Substitutions in a nanobody directed at a Moorena lectin

The target was a lectin from Moorena, with the sequence: MATFKSVSGDDHEHIYGGVDQNGKMWGEGFTVTKGDPGCYTITFNPDKQFREKPGVVASVYVDENNTYSVPNLSVSVSNVSVSSFDCYTTNEDGDLKRAPFTFIAFGEKKK

The starting nanobody, numbered sequentially along its chain, was: QVQLVESGGGLVQAGGSLRLSCAASGFDFGLYPMAWYRQAPGKQRELVAAINNQGYRYYADFVKGRFTISRGNAKNTVYLQMNSLSVEDTAVYYCATWVKDESGSPHQYWGQGTQVTVSS

In silico complex, binder last:
């Protein structure tokens, strides 16, 4: 993970990675808790926390090994804080269902 | 301190109904998911239903439309309406939640459970 500086000279944190449907993760600077089906918490490591609530973008991820079945699933970001955020994955009917996703969290680094 | 207190269990005949309640305290209820689990004698604890803070729900396959999870206007309470009960539903039912500590790490908390016994 690289620390970036803004035009104003402030350091930024850039935490990113992915979570498969079983809760296995890739990326650094965070841990994943697999809650109830379709519920995940991404917790930033103590040395990777933000000064203020970060921006978070997430997307459902289609594994290339499942190219013949494109899931009709959605991901929502919720409960964003300096130390964590939640993701909820749902099917087309709005029911919770496990799904893989990727995310990027970006904001000013906590000093 | 997170506390979850189940109530509404009891003895019921097959085909009957029960409504379980779980009163929650010690955390900001509206921000966190709630779930019902059950554990029958000699079996592992299993998820029955869950509801997230947005009201989206999950049901285990064995529920088959018989149970409904909801969050009530009564503050800090989650419900499980159980209809068409069978002997196989006999178990201790537990309320559960995931609540974040100050570092943002979620921890799972459990109630003490309420017994549901379905007689044939």
């Amino acid at each position: 993970m690289a620390t970036f500086k803004s035009v104003s000279g402030d350091d930024h944190e850039h935490i990113y990675g992915g979570v498969d449907q079983n809760g296995k993760m890739w990326g650094e600077g965070f841990t994943v808790t697999k809650g109830d089906p379709g519920c995940y918490t991404i917790t930033f490591n103590p040395d990777k926390q933000f000064r203020e609530k970060p921006g978070v973008v997430a997307s459902v991820y289609v594994d290339e090994n499942n190219t013949y079945s494109v899931p009709n699933l959605s991901v929502s970001v919720s409960n964003v804080s300096v130390s964590s955020f939640d993701c909820y994955t749902t099917n087309e009917d709005g029911d919770l269902k496990r799904a893989p996703f990727t995310f990027i969290a970006f904001g000013e680094k906590k000093k | 301190q997170v506390q979850l207190v189940e109530s509404g269990g009891g003895l019921v005949q097959a085909g009957g109904s029960l409504r379980l309640s779980c009163a929650a305290s010690g955390f900001d209820f509206g921000l966190y998911p709630m779930a019902w689990y059950r554990q029958a004698p000699g079996k592992q604890r299993e998820l029955v239903a869950a509801i997230n803070n947005q009201g989206y729900r999950y049901y285990a396959d064995f529920v088959k439309g018989r149970f409904t999870i909801s969050r009530g206007n009564a503050k800090n309470t989650v419900y499980l309406q159980m209809n068409s009960l069978s002997v196989e539903d006999t178990a201790v039912y537990y309320c559960a939640t995931w609540v974040k500590d100050e570092s943002g790490s979620p921890h799972q908390y459990w109630g003490q459970g309420t017994q549901v016994t379905v007689s044939s």

Every structure and binding outcome described here was computed, not measured.

The first candidate made Ser103Gly and Ser105Tyr in the binder's CDR3 loop, and predicted binding went up. Ser105 had only grazed target Thr43, whereas the tyrosine packed against it. Gly103, like the serine before it, lay at the fringe of target Thr43, Gln49 and Ser83. The longer reach of the aromatic ring was a plausible source of the gain, although the substitutions were not tested separately. This candidate became the running best.

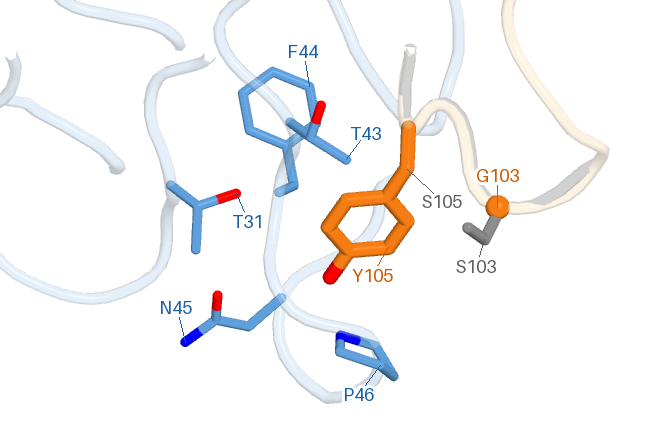
Ser105Tyr and Ser103Gly near target Thr31, Thr43 and Pro46, with old side chains in gray, new ones in orange and target residues in blue. Dashes in these pictures mark polar contacts in a single prediction; the discussion ignores those that don't recur across predictions.

Carrying Ala50Tyr and Asn52Val in CDR2, the nanobody was predicted to be a far weaker binder than the running best. Ala50 had rested against target Asp36 and Asn52 against target Tyr88, but the candidate could not be placed reliably on the lectin. A tyrosine may have been too bulky for the space a methyl group had occupied. Neither substitution was kept.

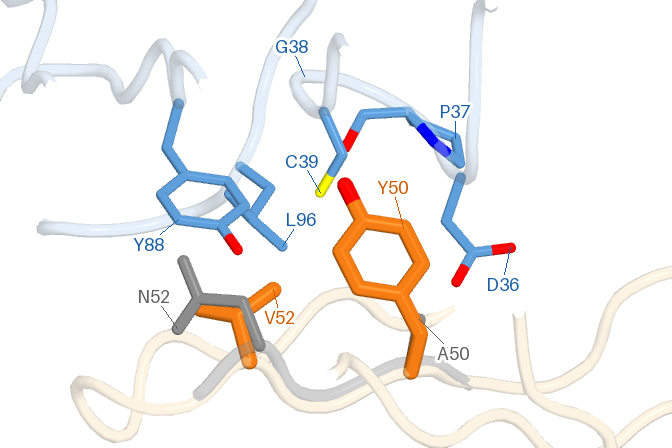
Ala50Tyr and Asn52Val, overlaid on the earlier pose beside target Asp36, Pro37 and Tyr88.

Under Asn52Met in CDR2 with Gly103Asn and Pro106Gln in CDR3, modelled binding was severely impaired, and the running best stood. Pro106 had lain against target Thr33 and Thr41 and Asn52 against target Tyr88, while Gly103 had made little contact. No dependable complex emerged. Replacing both a glycine and a proline could have altered the shape of CDR3, though the longer side chain at position 52 might also have interfered.

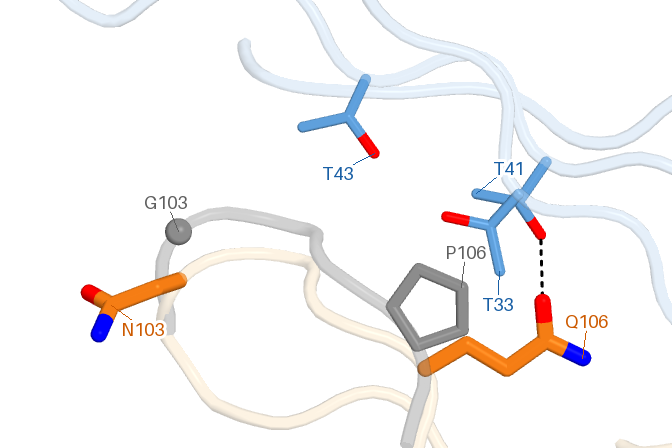
Pro106Gln and Gly103Asn near target Thr33, Thr41 and Thr43.

Relative to the running best, Tyr58Trp in CDR2 and Glu102Tyr in CDR3 seemed in the prediction to strongly disfavor complex formation, and both were dropped. Tyr58 had packed against target Pro37 and Leu96, whereas Glu102 had scarcely reached target Ser83. The larger indole may have fitted that nonpolar patch poorly, but without a trustworthy bound structure the cause remained open.

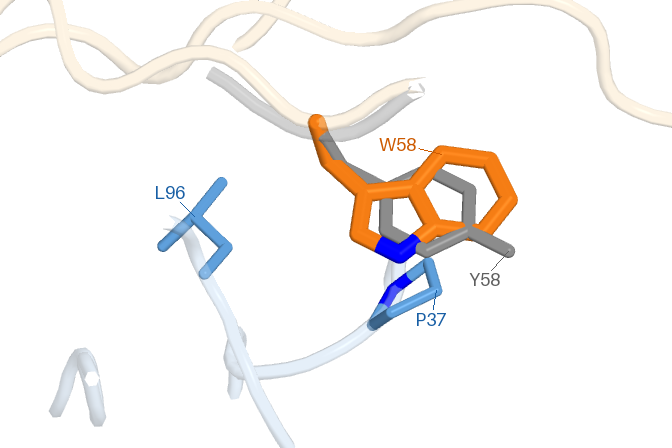
Tyr58Trp, overlaid on the earlier pose beside target Pro37 and Leu96.

Grafting Trp98Ser and Gly103Asn onto CDR3 of the running best greatly loosened its predicted grip on the target. Trp98 had covered target Thr33 and Gly35, a strand surface left open by the glycine's lack of a side chain. Serine was probably too short to do the same, although Gly103Asn had now appeared in two losing candidates. The binding geometry was uncertain, and the pair was discarded.

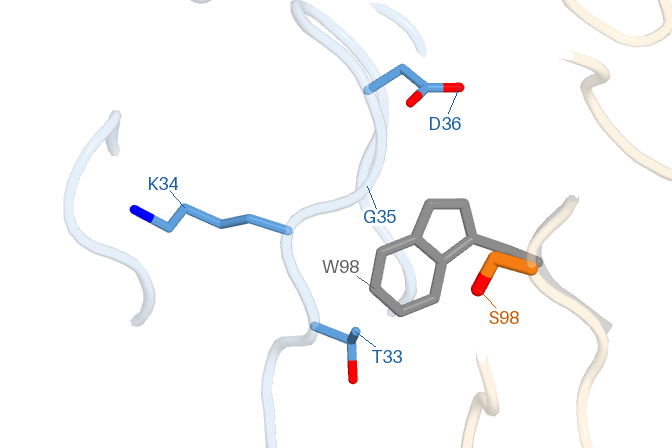
Trp98Ser, overlaid on the earlier pose along target Thr33 to Asp36.

With Trp98Arg and Lys100Leu made in CDR3, binding was expected to be far poorer, so the running best was retained. Besides removing the ring that lay over target Thr33 and Gly35, this candidate replaced a lysine that had hydrogen-bonded to target Ser84 and formed a salt bridge with target Asp86. Leucine could supply neither polar interaction, which may explain why no convincing complex was obtained.

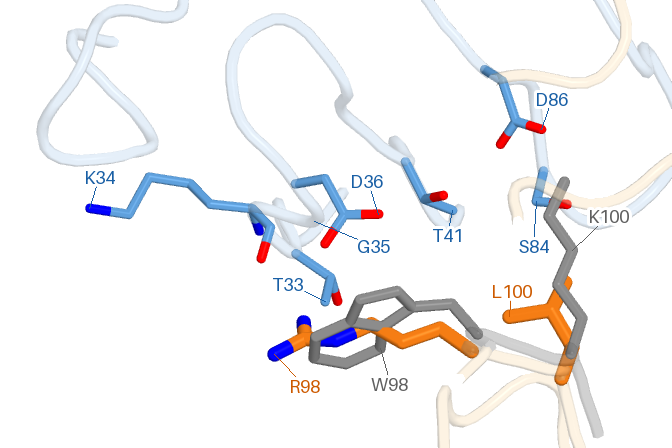
Trp98Arg and Lys100Leu, overlaid on the earlier pose beside target Thr33, Gly35, Ser84 and Asp86.

The next candidate combined Asn52Thr and Arg57Lys in CDR2 with Trp98Arg in CDR3, and predicted binding rose. Thr52 kept the contact with target Tyr88 and also reached target Leu96, perhaps through its methyl group. Lys57 preserved the hydrogen bond between its backbone and that of target Leu96, while Arg98 stayed against target Gly35 but no longer packed against Thr33. Elsewhere, binder Pro33 and Gln54 gained contact with target Tyr88, and binder Leu47 with target Asp36, suggesting closer seating overall. No single substitution could be credited, but the tolerance of Arg98 here pointed to Lys100Leu as the likelier liability in the preceding candidate. All three substitutions were carried forward.

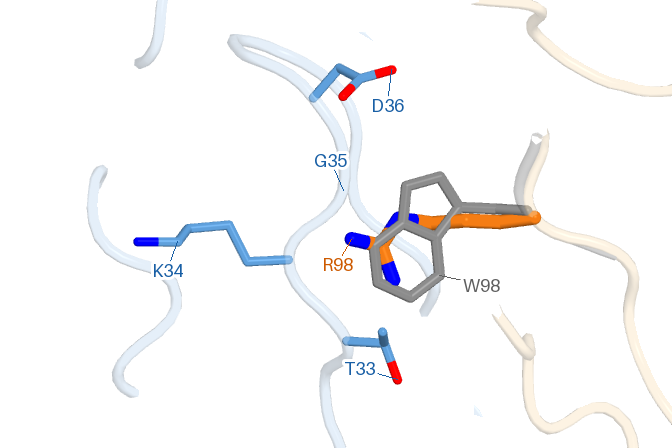
Trp98Arg beside target Thr33, Lys34, Gly35 and Asp36.

Bearing Tyr105Lys and Pro106Leu in CDR3, the nanobody was computed to bind much more weakly than the new running best. The rings of Tyr105 and Pro106 had together covered target Thr43, Thr33 and Thr41. More flexible side chains may have suited this threonine patch less well, but the candidate had no well-defined position on the target and was set aside.

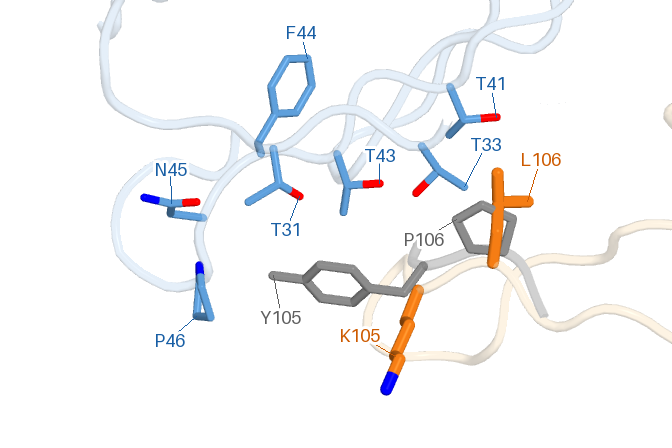
Pro106Leu and Tyr105Lys, overlaid on the earlier pose beside target Thr33, Thr41 and Thr43.

Predicted binding under Tyr56Met and Lys57Ile in CDR2 was heavily impaired, and neither was adopted. Tyr56 had hydrogen-bonded to target Ser76 and nestled among target Tyr88, Thr90, Gly94 and Leu96. Methionine offered neither the hydroxyl nor the flat ring. Because Lys57 had bonded to target Leu96 through its backbone, loss of the tyrosine was the more obvious explanation, though no reliable structure supported it.

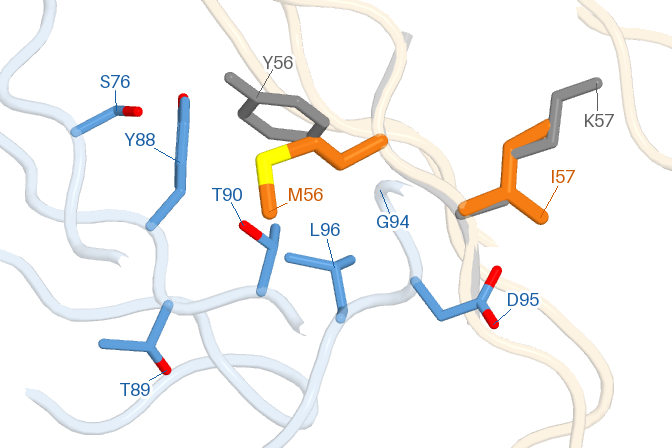
Tyr56Met and Lys57Ile, overlaid on the earlier pose beside target Ser76, Tyr88, Thr90 and Leu96.

Compared with the running best, Leu31Arg in CDR1 and Tyr56Val in CDR2 appeared in the model to make complex formation far less favorable, and they were rejected. The new contacts could not be assigned with confidence. Leu31 had engaged target Asn79 through a backbone hydrogen bond, which arginine could in principle retain, whereas valine could hardly span the tyrosine's contacts from target Ser76 to Leu96.

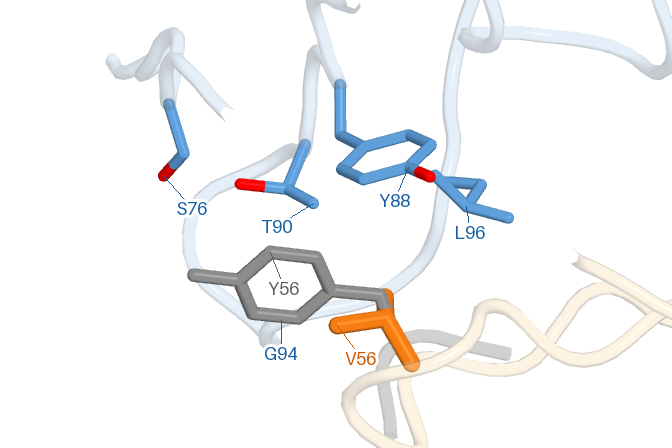
Tyr56Val among target Ser76, Tyr88, Thr90, Gly94 and Leu96.

Introducing Tyr56Asn and Pro106Leu into the running best sharply weakened its modelled hold on the target and left its placement unresolved. The substitutions affected both the CDR2 contacts around target Tyr88 and the CDR3 contacts with target Thr33 and Thr41. Asparagine could form hydrogen bonds but lacked the reach and nonpolar surface of tyrosine. Either change could have been responsible, and neither was retained.

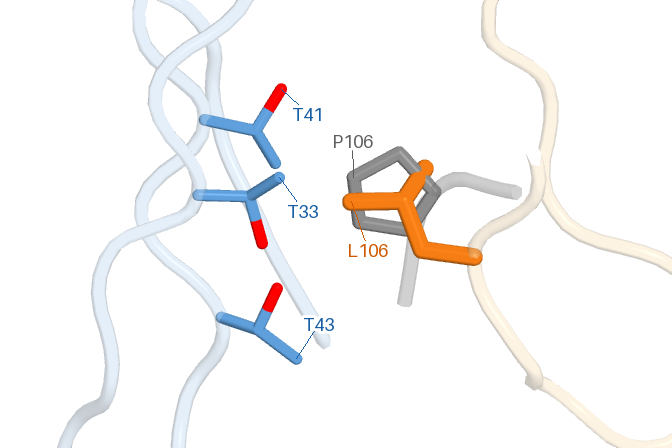
Pro106Leu, overlaid on the earlier pose beside target Thr33, Thr41 and Thr43.

When Tyr105Thr and Pro106Gln were made in CDR3, binding was expected to be much poorer, and the running best was unchanged. Threonine offered less surface than tyrosine to target Thr43, and glutamine replaced the rigid ring on target Thr33 and Thr41 with a mobile polar chain. Lost packing was a reasonable inference, although the complex could not be modelled with confidence.

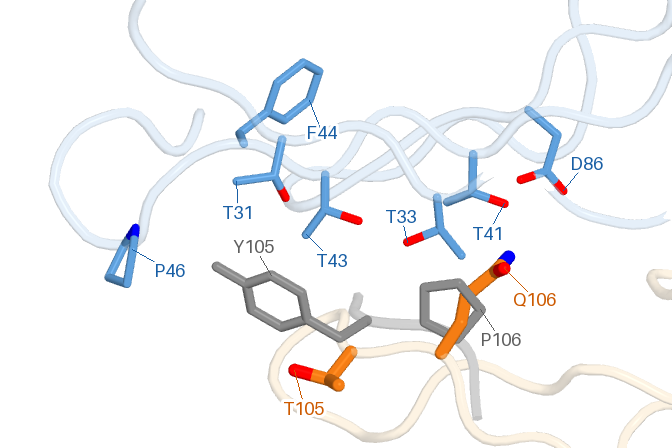
Pro106Gln and Tyr105Thr, overlaid on the earlier pose beside target Thr33, Thr41 and Thr43.

With Lys57Phe in CDR2 and Pro106Asn in CDR3, predicted binding fell steeply, and the pair was abandoned. No credible bound arrangement was found. Phenylalanine could in principle have kept the backbone bond to target Leu96, so suspicion fell again on removing the proline from target Thr33 and Thr41. A cost from the added ring or lost charge at position 57 could not be excluded.

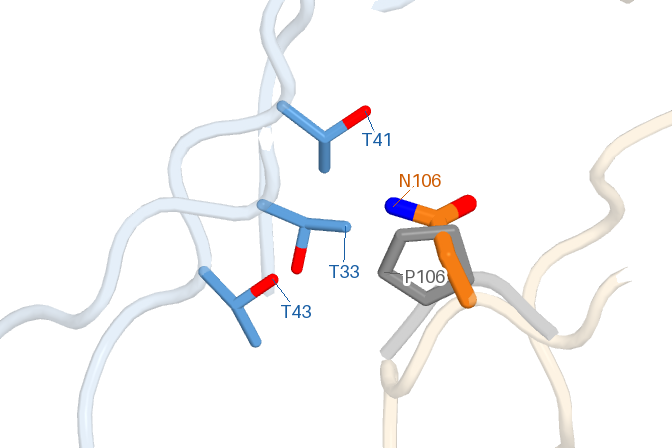
Pro106Asn, overlaid on the earlier pose beside target Thr33, Thr41 and Thr43.

Carrying Leu31Lys in CDR1 and Gln54Leu in CDR2, the nanobody was predicted to be a stronger binder than the running best, which it replaced. Lys31 maintained the backbone hydrogen bond to target Asn79, and Leu54 lay against target Tyr88 as the glutamine had. Leucine may have been a better nonpolar partner for that ring, but the unchanged contacts did not themselves explain the gain.

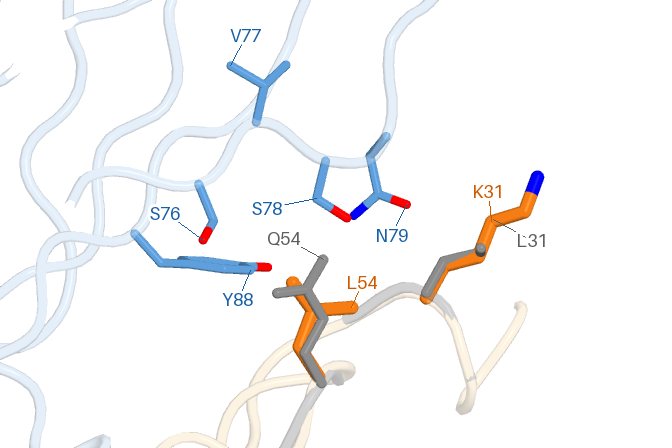
Gln54Leu and Leu31Lys near target Ser78, Asn79 and Tyr88.

Computed binding under Tyr56Met and Lys57Asn in CDR2 with Pro106His in CDR3 was greatly impaired, and none was carried forward. The candidate gave up the tyrosine that bonded to target Ser76 and the proline that rested on target Thr33 and Thr41, while altering the residue whose backbone paired with target Leu96. Its orientation on the lectin was uncertain, but the result agreed with the earlier losses involving positions 56 and 106.

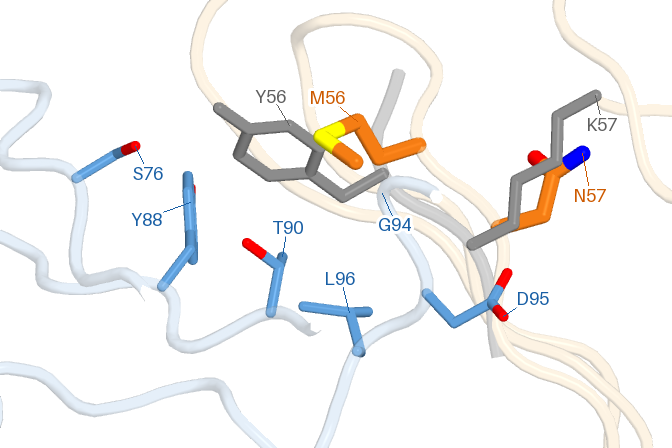
Tyr56Met and Lys57Asn, overlaid on the earlier pose beside target Ser76, Tyr88 and Leu96.

Relative to the running best, Thr52Val and Lys57Arg in CDR2 with Pro106Leu in CDR3 were predicted to disfavor complex formation, though less drastically than the other losing candidates. Val52 still touched target Tyr88 and Leu96, Arg57 kept the backbone bond, and Leu106 packed against target Thr33 and Thr41. Binder Arg98 even gained a salt bridge to target Asp36, and binder Lys100 gained packing against target Ser84. The contacts therefore did not account for the decline. Since leucine could reach the same threonines, any advantage of proline may have lain in its restraint of the backbone. These substitutions were not kept.

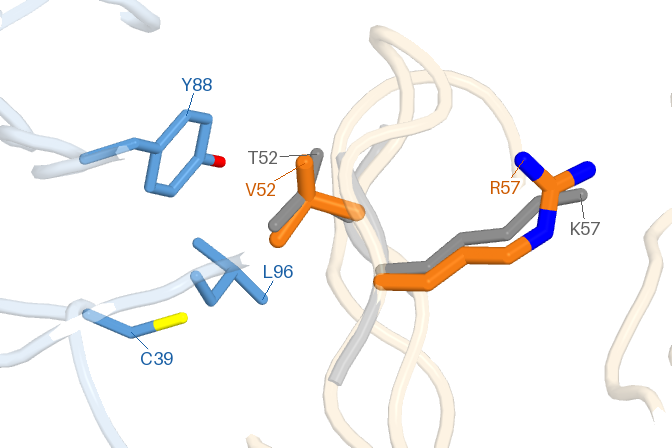
Thr52Val and Lys57Arg near target Cys39, Tyr88 and Leu96.

The best design overall thus carried Leu31Lys, Asn52Thr, Gln54Leu, Arg57Lys, Trp98Arg, Ser103Gly and Ser105Tyr, and was predicted to bind far better than the starting nanobody. Its sequence was: QVQLVESGGGLVQAGGSLRLSCAASGFDFGKYPMAWYRQAPGKQRELVAAITNLGYKYYADFVKGRFTISRGNAKNTVYLQMNSLSVEDTAVYYCATRVKDEGGYPHQYWGQGTQVTVSS

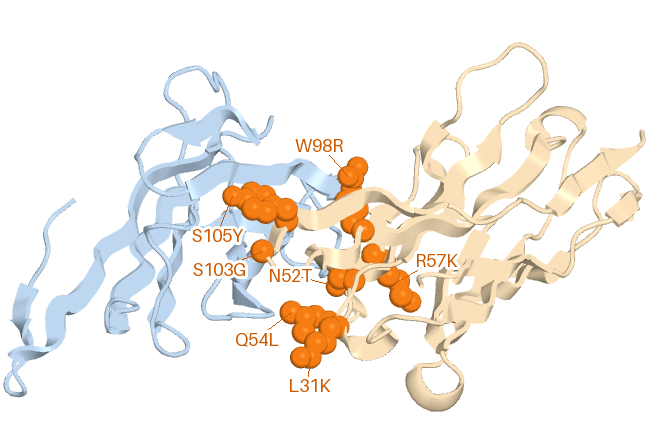
The whole final complex, with the target in pale blue, the binder in pale orange and side chains that differ from the start as orange spheres.

Taken together, the predictions favored a binder whose CDR2 gathered around target Tyr88 and Leu96. Binder Tyr56 supplied a broad ring and a hydroxyl for target Ser76, and Asn53 hydrogen-bonded to target Ser78 and Tyr88. A compact threonine at position 52, a nonpolar leucine at 54 and an aromatic tyrosine at 58 completed the patch. Nearby, target Asp36 was met by the binder's small Ala50 and by framework Tyr37 and Leu47. Binder positions 31 and 57 bonded through the backbone, and both accommodated lysine. In CDR3, the favored side chains were a long one at 98 over target Gly35, a positively charged lysine at 100 for target Ser84 and Asp86, and tyrosine and proline at 105 and 106 over the target's threonines, with glycine at 103.

The predictions argued against replacing binder Tyr56 or Pro106, since every candidate that did so fared worse. On thinner evidence, they also disfavored added bulk at 50 or 58, valine or methionine at 52, an uncharged residue at 57, serine at 98, loss of the charge at 100 and asparagine at 103. Because every candidate combined substitutions, these preferences were inferences from groups of changes.